# Designing a minibinder against UDP-glucose 4-epimerase

This site on UDP-glucose 4-epimerase from Xanthomonadaceae asks for several kinds of chemistry at once. A strand offers backbone hydrogen bonds, while the helices and loops around it mix hydrophobic side chains with arginines and acids. A 63-residue minibinder has to cover the greasy surface without leaving polar groups stranded.

Target sequence: MASAERALFARAQDRGAALTVLRPTLVYGVGRDANLTRIAGLARRWGRFPLPRGATGLRQPVHVADLAEAALGCFDRPASHGHAYAVPGGESLSYRDMVARVLACLQPPARLLELPRPLFALALHAARISGRASGLGDAAIARMQQDLVFDSGPAQRDFGYCPRPFEPVDAMFRRP

Starting binder: MEVIINGATLTYDKDSGLTREEQFEKDLKALKEFFQKNPKADSYDSSAKDLVTELEKAAGLHN

Co-folded model of the target and the binder:
Amino acid sequence: MASAERALFARAQDRGAALTVLRPTLVYGVGRDANLTRIAGLARRWGRFPLPRGATGLRQPVHVADLAEAALGCFDRPASHGHAYAVPGGESLSYRDMVARVLACLQPPARLLELPRPLFALALHAARISGRASGLGDAAIARMQQDLVFDSGPAQRDFGYCPRPFEPVDAMFRRP
Amino acid sequence: MEVIINGATLTYDKDSGLTREEQFEKDLKALKEFFQKNPKADSYDSSAKDLVTELEKAAGLHN
Repeated sequence: MASAERALFARAQDRGAALTVLRPTLVYGVGRDANLTRIAGLARRWGRFPLPRGATGLRQPVHVADLAEAALGCFDRPASHGHAYAVPGGESLSYRDMVARVLACLQPPARLLELPRPLFALALHAARISGRASGLGDAAIARMQQDLVFDSGPAQRDFGYCPRPFEPVDAMFRRP
Repeated sequence: MEVIINGATLTYDKDSGLTREEQFEKDLKALKEFFQKNPKADSYDSSAKDLVTELEKAAGLHN
């Protein structure tokens, strides 16, 4: 719980106002998100997308419509007031499998190229000849192996949160 | 009442006369606009942003 959230709740309580905070995971379905749409864009351009091997950490991408529904659920349920909830998507899948599914949904589909980590780092370094060493550090690669999954149980119990599994479609990743 | 999602604020007004469906569409539109205008608000998984950024640089798409 961040100190900023505590301040928001304290201020709301002082005003007698109802406040609920929702903590989403990776959001998709927006068309301009910073993550999956950029991946799709590169994959369309190249027909393929390179990924370092070992990107096994679990992710729970959440559809933006499920966030809108979660907010409605909170408006209807006073039990949610004054609380913060994780609102992850309905499916846990590895980062690798999440990317693979995005690539498979494109029209035409793109290929996933998994590279050993040293080869991936070398290829990035070589491609940035004037730059320096690879810009993708060991910490960033390690985070792809780390699970970033959350418990939706409290949201489920308090306001009936019921998110869809990861269902990417090509149209979600096109510019408006 | 307010619901906050990564800095986006959604408000509910009992007196608005909106049906549940109308409120849903209002909230969905607000969230889409927020995340389109604030791509950095999705900070859940910084490793994905690092990867894409480095690949864009390597391909010369930085212009």

All structures here are models, and the effects on binding are estimates that no experiment has checked. Each round makes a few swaps in the parent, the best design so far, and is judged against it.

## The paired strand and its surroundings

Round 1 swaps V to I at position 3 and L to I at position 28. In the parent, V3 on strand 1 touches target L22, A71 and F75, and L28 on helix 1 covers target V64, A65 and A68. Predicted effect on affinity: detrimental. I3 loses target F75 and I28 loses target A68, suggesting that shape matters here even when hydrophobicity is preserved.

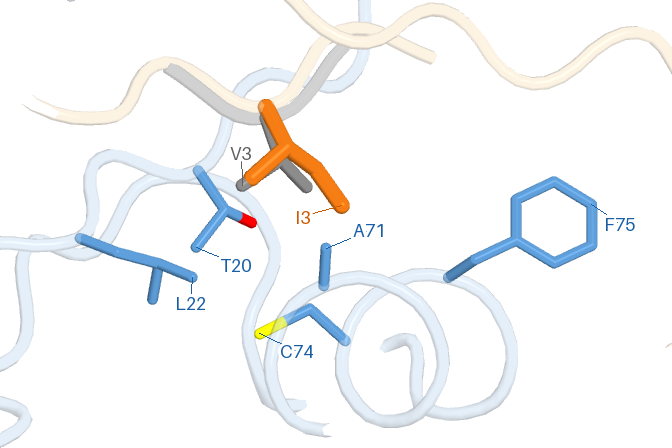
V to I at position 3 near target L22, A71 and F75, with the old side chain gray, the new one orange and target residues blue. The close-ups each come from a single predicted structure, whose polar contacts are dashed; some don't hold up in repeat predictions, and the text doesn't count them.

Round 2 swaps Y to L at position 12, D to N at 27 and A to R at 48. Loop residue Y12 touches target F75, D27 on helix 1 grazes the surface around target A68, and A48 on helix 2 meets target N35 and Y95. Were the binder to take these on, no change in binding would be expected. N27 hydrogen-bonds to the backbone of target A68, while R48 loses both partners, so gain and loss may cancel. The parent stays.

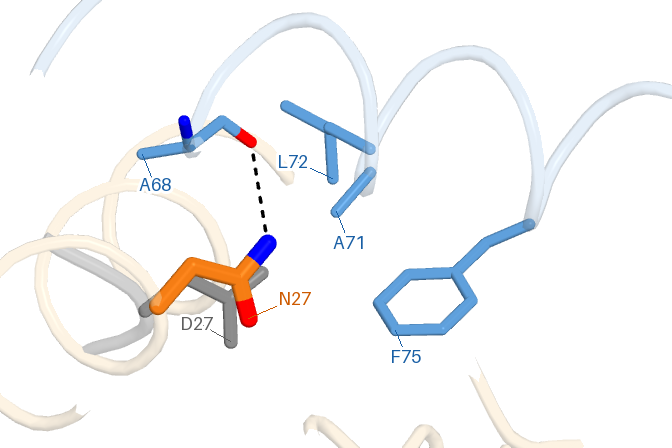
D to N at position 27, beside target A68, A71, L72 and F75.

Round 3 swaps I to V at position 4, D to R at 42 and K to Q at 49. I4 pairs its backbone with target T20 and L22 and touches target L8 and L19; D42 and K49 hydrogen-bond to target N35. Bottom line: far poorer predicted binding. No reliable pose emerges. The charge reversal at loop position 42 is a plausible cause, but it is not isolated.

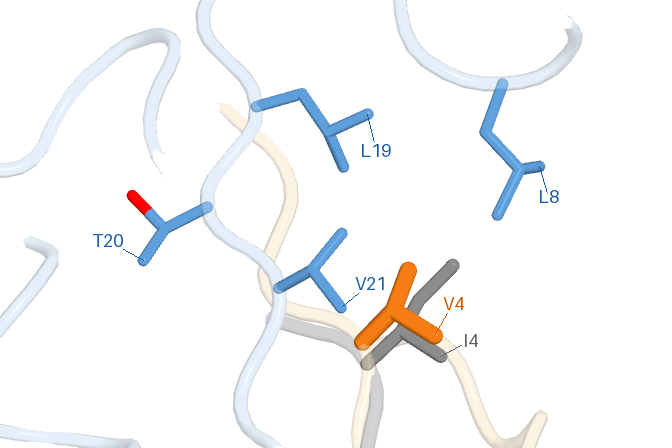
I to V at position 4, beside target L8, L19, T20 and V21.

Round 4 swaps I to D at the strand-pairing position 4, R to K at 20 and D to Q at 45. R20 forms salt bridges with target E69 and D76, and D45 with target R59. The variant is predicted to bind about as tightly as the parent and is not kept. Of those bridges, only the one to target D76 survives. D4 loses its packing but retains the backbone bonds, which may be this position's main contribution.

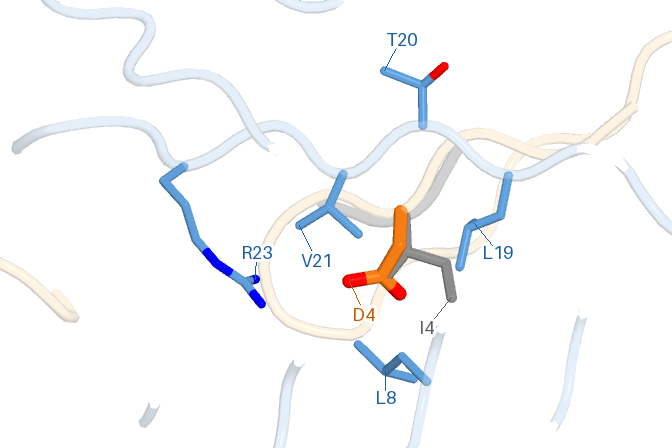
I to D at position 4, beside target L8, L19, T20 and R23.

## The binder's helices and their neighbors

Round 5 swaps K to Y at position 49, V to W at 52 and E to Y at 56, all on helix 2. K49's backbone bonds to target N35, V52 rests on target R38 and I39, and E56 pairs with target R38. Predicted effect on affinity: severely detrimental. The binder cannot be placed with confidence. Three aromatic rings together may crowd this face, and removing the salt bridge may add to the cost.

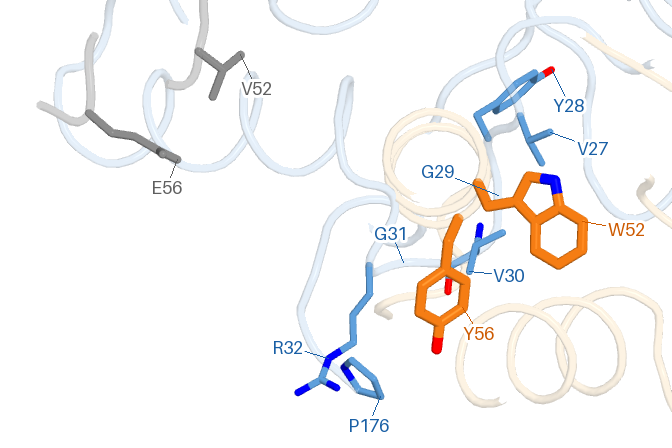
V to W at position 52 and E to Y at 56, overlaid on the parent's pose, with target V27, Y28, V30 and R32.

Round 6 swaps Y to F at position 12, next to target F75, and L to F at 31, where helix 1 meets target V64, L67 and A68. Adopting both would bring a predicted loss of binding. Both rings reach target A71, while F31 loses target V64 and binder M1 and V3 shed contacts. The extra bulk at 31 may disturb the neighboring strand.

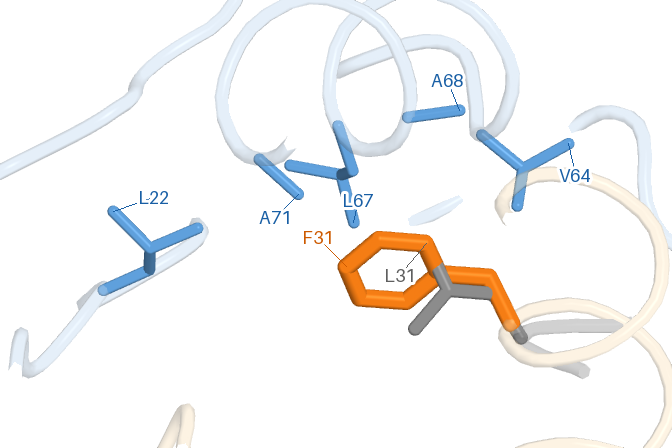
L to F at position 31, among target V64, L67, A68 and A71.

Round 7 swaps Y to H at position 12, K to L at 32 and Y to W at 44. Y12 touches target F75, K32 touches target V64, and loop residue Y44 spans target T25, L26, R59, L148 and F150. Bottom line: predicted binding is essentially unaffected, and the parent stays. H12 and L32 broaden their packing, perhaps compensating for W44, which keeps only target F150 and adds a hydrogen bond to target P24's backbone.

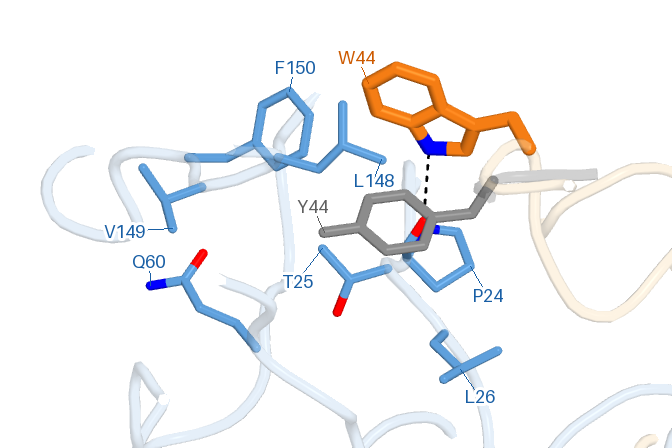
Y to W at position 44, near target P24, L26, L148 and F150.

Round 8 swaps Y to A at position 12, Q to M at 23 and F to Y at 24. Y12 meets target F75, Q23 meets target L72, and F24 covers target A65, A68, E69 and L72. The modeled complex is about as tight as the parent's, so nothing carries forward. Of these partners only A65 is lost, and position 12 appears not to need a ring.

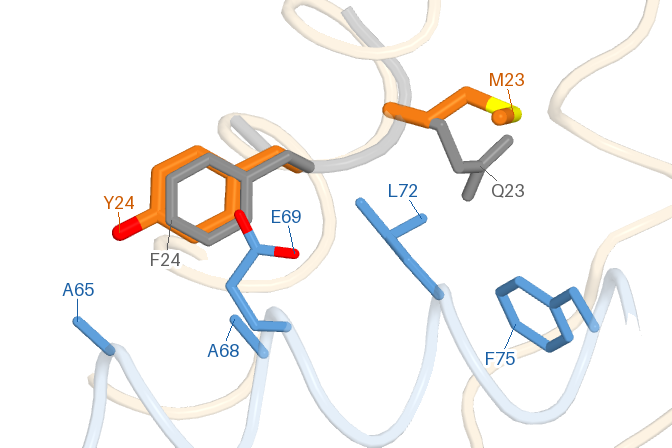
F to Y at position 24 and Q to M at 23, with target A65, A68, E69 and L72.

Round 9 swaps V to E at position 3 and E to D at 54. V3 sits against target L22, A71 and F75; E54 bridges to target R128 and touches target G135 and L136. Expected effect on affinity: detrimental. E3 bonds to the backbone of target F75 but leaves target L22, and D54 loses the bridge. Either a charge in a hydrophobic patch or the shorter acid could be responsible.

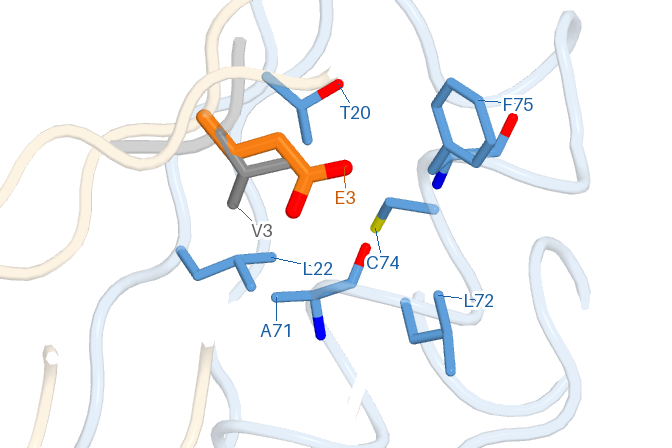
V to E at position 3, near target L22, A71 and F75.

Round 10 swaps L to I at position 10, L to K at 31 and P to F at 39. L10 on strand 2 grazes target A71 and F75, loop residue P39 brushes target R32 and A34, and L31 lies against target V64, L67 and A68. Were the binder to accept all three, the predicted result would be a large loss of binding. There is no trustworthy pose to inspect, though burying lysine at 31 is a likely liability.

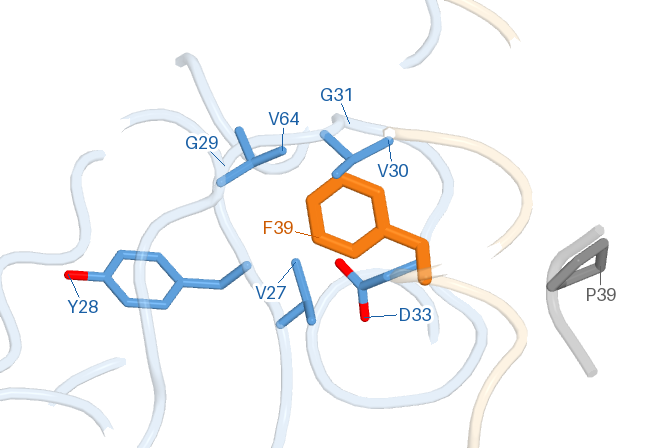
P to F at position 39, overlaid on the parent's pose, with target V27, V30, D33 and V64.

## Helix 2 and the surface around target F49 and Y95

Round 11 swaps L to M at position 51 and V to Y at 52. L51 touches target F49, F120 and M144, and V52 touches target R38 and I39. Bottom line: computed binding is about unchanged, and the parent remains. M51 keeps target F120 and reaches target L124, G137 and A140, while Y52 moves onto target L42, F49, P50 and F120. One set of hydrophobic contacts seems to replace another.

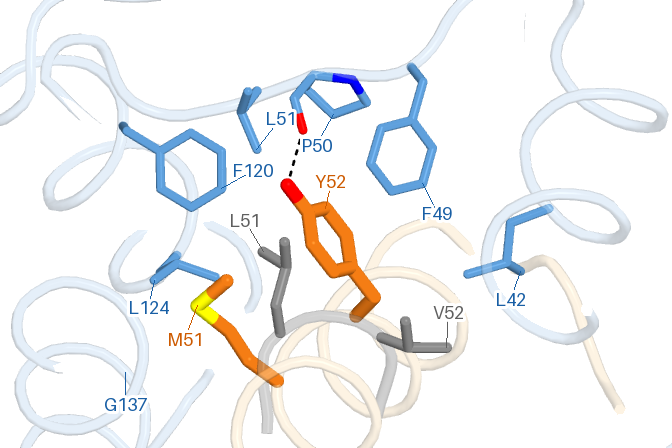
L to M at position 51 and V to Y at 52, with target L42, F49, P50 and F120.

Round 12 swaps A to S at position 48 and K to Q at 49. Both old residues meet target N35, and A48 also touches target Y95. The variant is expected to bind about as tightly as the parent and is set aside. S48 hydrogen-bonds to target Y95 and Q49 to target N35, but these bonds may only repay the cost of shedding water.

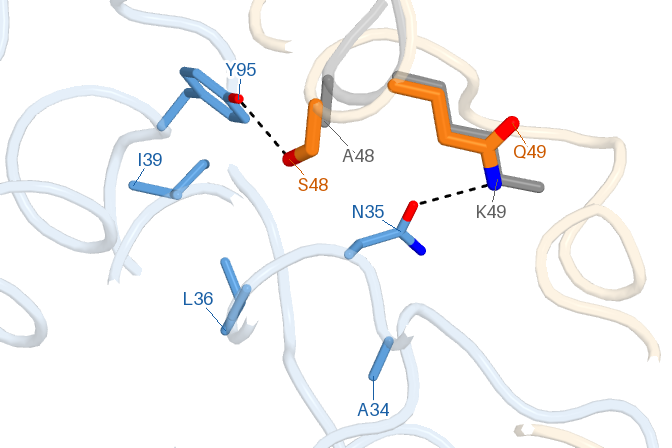
A to S at position 48 and K to Q at 49, with target N35, I39 and Y95.

Round 13 swaps A to V at position 48 and K to Y at 49, again beside target N35 and Y95. Predicted effect on affinity: beneficial, and this variant becomes the parent. V48 keeps both partners, adds target I39 and bonds through its backbone to target Y95, as does binder S47. Y49 only skims target N35 and R38. Fuller packing by valine is a plausible reason, although neither swap is tested alone.

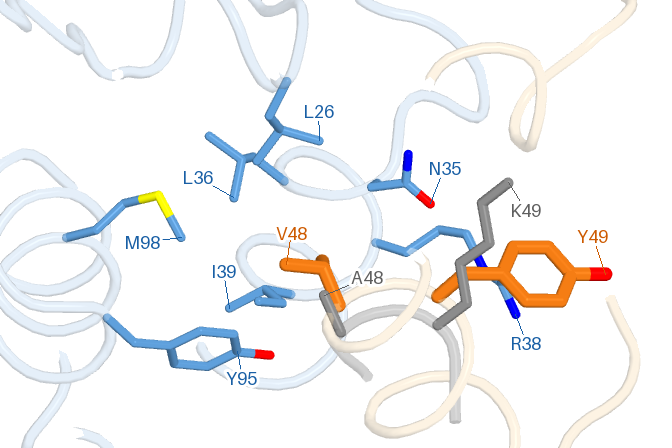
A to V at position 48 and K to Y at 49, with target N35, R38, I39 and Y95.

Round 14 swaps I to H at position 5, D to S at 42 and L to M at 55. I5 touches target L22, P24 and L67, D42 now bonds to the backbone of target L26, and L55 covers target L42, F49 and P50. Taking these on would be expected to weaken binding. H5 keeps its partners, S42 disengages, and M55 adds target W46 and F120. A polar ring in greasy surroundings, or the lost loop bond, may outweigh that extra packing.

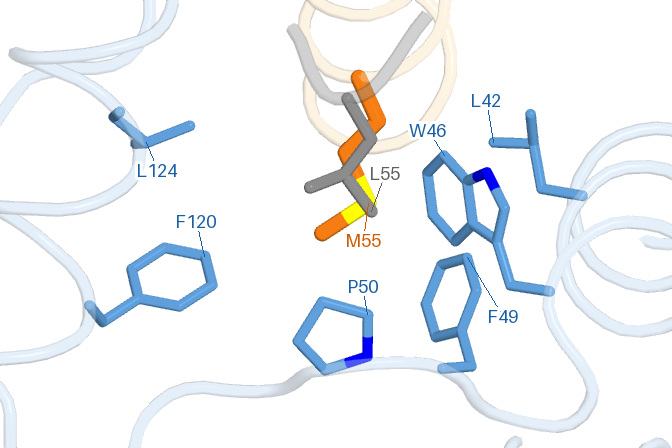
L to M at position 55, among target L42, W46, F49 and F120.

Round 15 swaps F to L at position 35 and L to A at both 51 and 55. F35 touches target V27 and V30, and the two leucines share the patch around target F49. Bottom line: much poorer predicted binding. L35 keeps its partners, but neither alanine holds a contact, the pose shifts, and binder D45 loses its bridge to target R59. Together the leucines probably anchor helix 2.

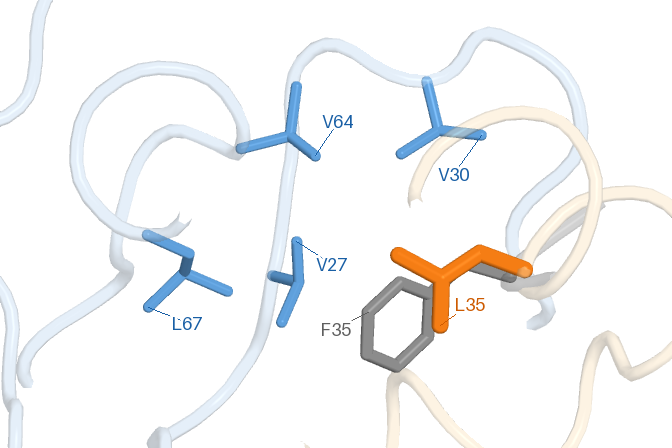
F to L at position 35, near target V27, V30, V64 and L67.

## The loops and helix 1

Round 16 swaps N to D at position 6, Y to N at 12 and D to A at 27. Loop residues N6 and Y12 touch target P24 and F75 respectively, and D27 grazes target A68 and F75. The variant is predicted to bind more tightly than the parent and replaces it. D6 and N12 keep their partners, and A27 settles against target A68. Removing an acid from this nonpolar face may help, though the three swaps share the credit.

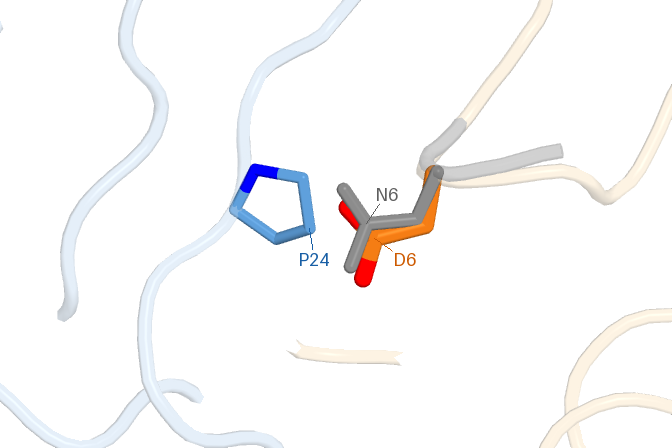
N to D at position 6, beside target P24.

Round 17 swaps N to F at position 12, T to S at 19 and S to L at 43. Of these loop residues only N12 has a steady partner, target F75. Modeled effect on affinity: detrimental. F12 adds target A71 and L72, and L43 reaches target M1, but binder V3 loses target F75 and binder A27 loses target A68. The ring may gain its contacts at its neighbors' expense.

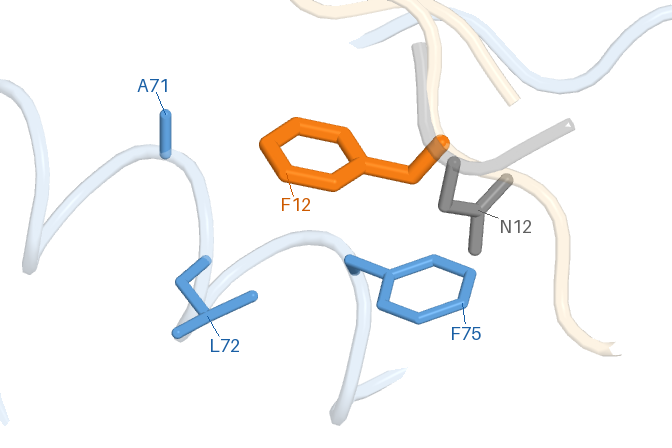
N to F at position 12, beside target A71, L72 and F75.

Round 18 swaps I to M at position 4, F to L at 24 and D to S at 45. I4 touches target L8 and L19, F24 covers target A65, A68 and E69, and D45 bridges to target R59. Were the binder to take these on, the predicted result would be a loss of binding. M4 loses target L19, L24 trades target A65 for L72, and S45 turns to target L26 and N35. Round 4 tolerates similar losses at 4 and 45, so the reduced contact of binder S47 and V48 with target Y95 may matter more.

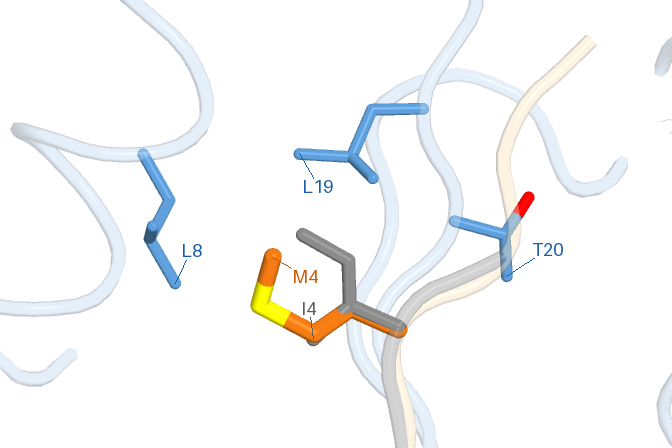
I to M at position 4, beside target L8, L19 and T20.

## The whole interface

The best design overall comes from round 16. It carries D6, N12 and A27 along with V48 and Y49 from round 13, has a confidently modeled interface, and is predicted to bind better than the start.

Final binder: MEVIIDGATLTNDKDSGLTREEQFEKALKALKEFFQKNPKADSYDSSVYDLVTELEKAAGLHN

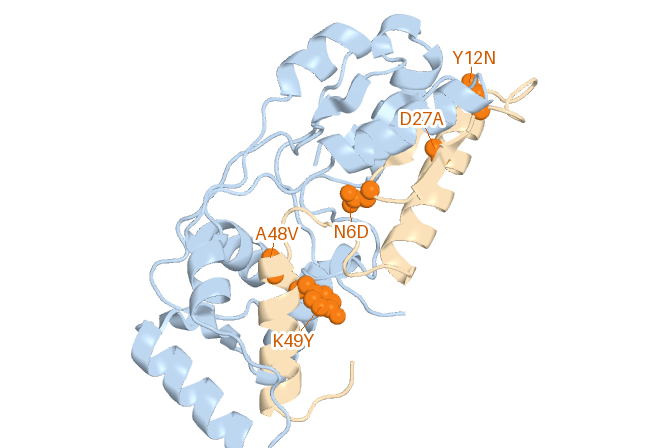
The final complex, with the target pale blue, the binder pale orange and side chains that differ from the start as orange spheres.

The predictions favor a strand whose positions 2 and 4 pair with the backbone of target A18, T20 and L22, supported by nonpolar binder V3 and I5. On helix 1 they favor an aromatic at 24, alanine at 27 and leucines at 28 and 31 around target A68. On helix 2 they favor valine at 48 against target I39 and Y95, accompanied by tyrosine at 49, and sizable hydrophobic residues at 51 and 55 around target F49. Acids at 45 and 56 complement target R59 and R38, although the first bridge appears dispensable in some combinations.

Because every swap comes with others, the warnings are inferences. The models disfavor variants with charges at 3 or 31, phenylalanine at 12 or 31, a replacement for binder D42, aromatics at 49, 52 and 56 together, or alanine at both 51 and 55. They tend to favor modest nonpolar side chains that add packing while leaving the existing anchors in place.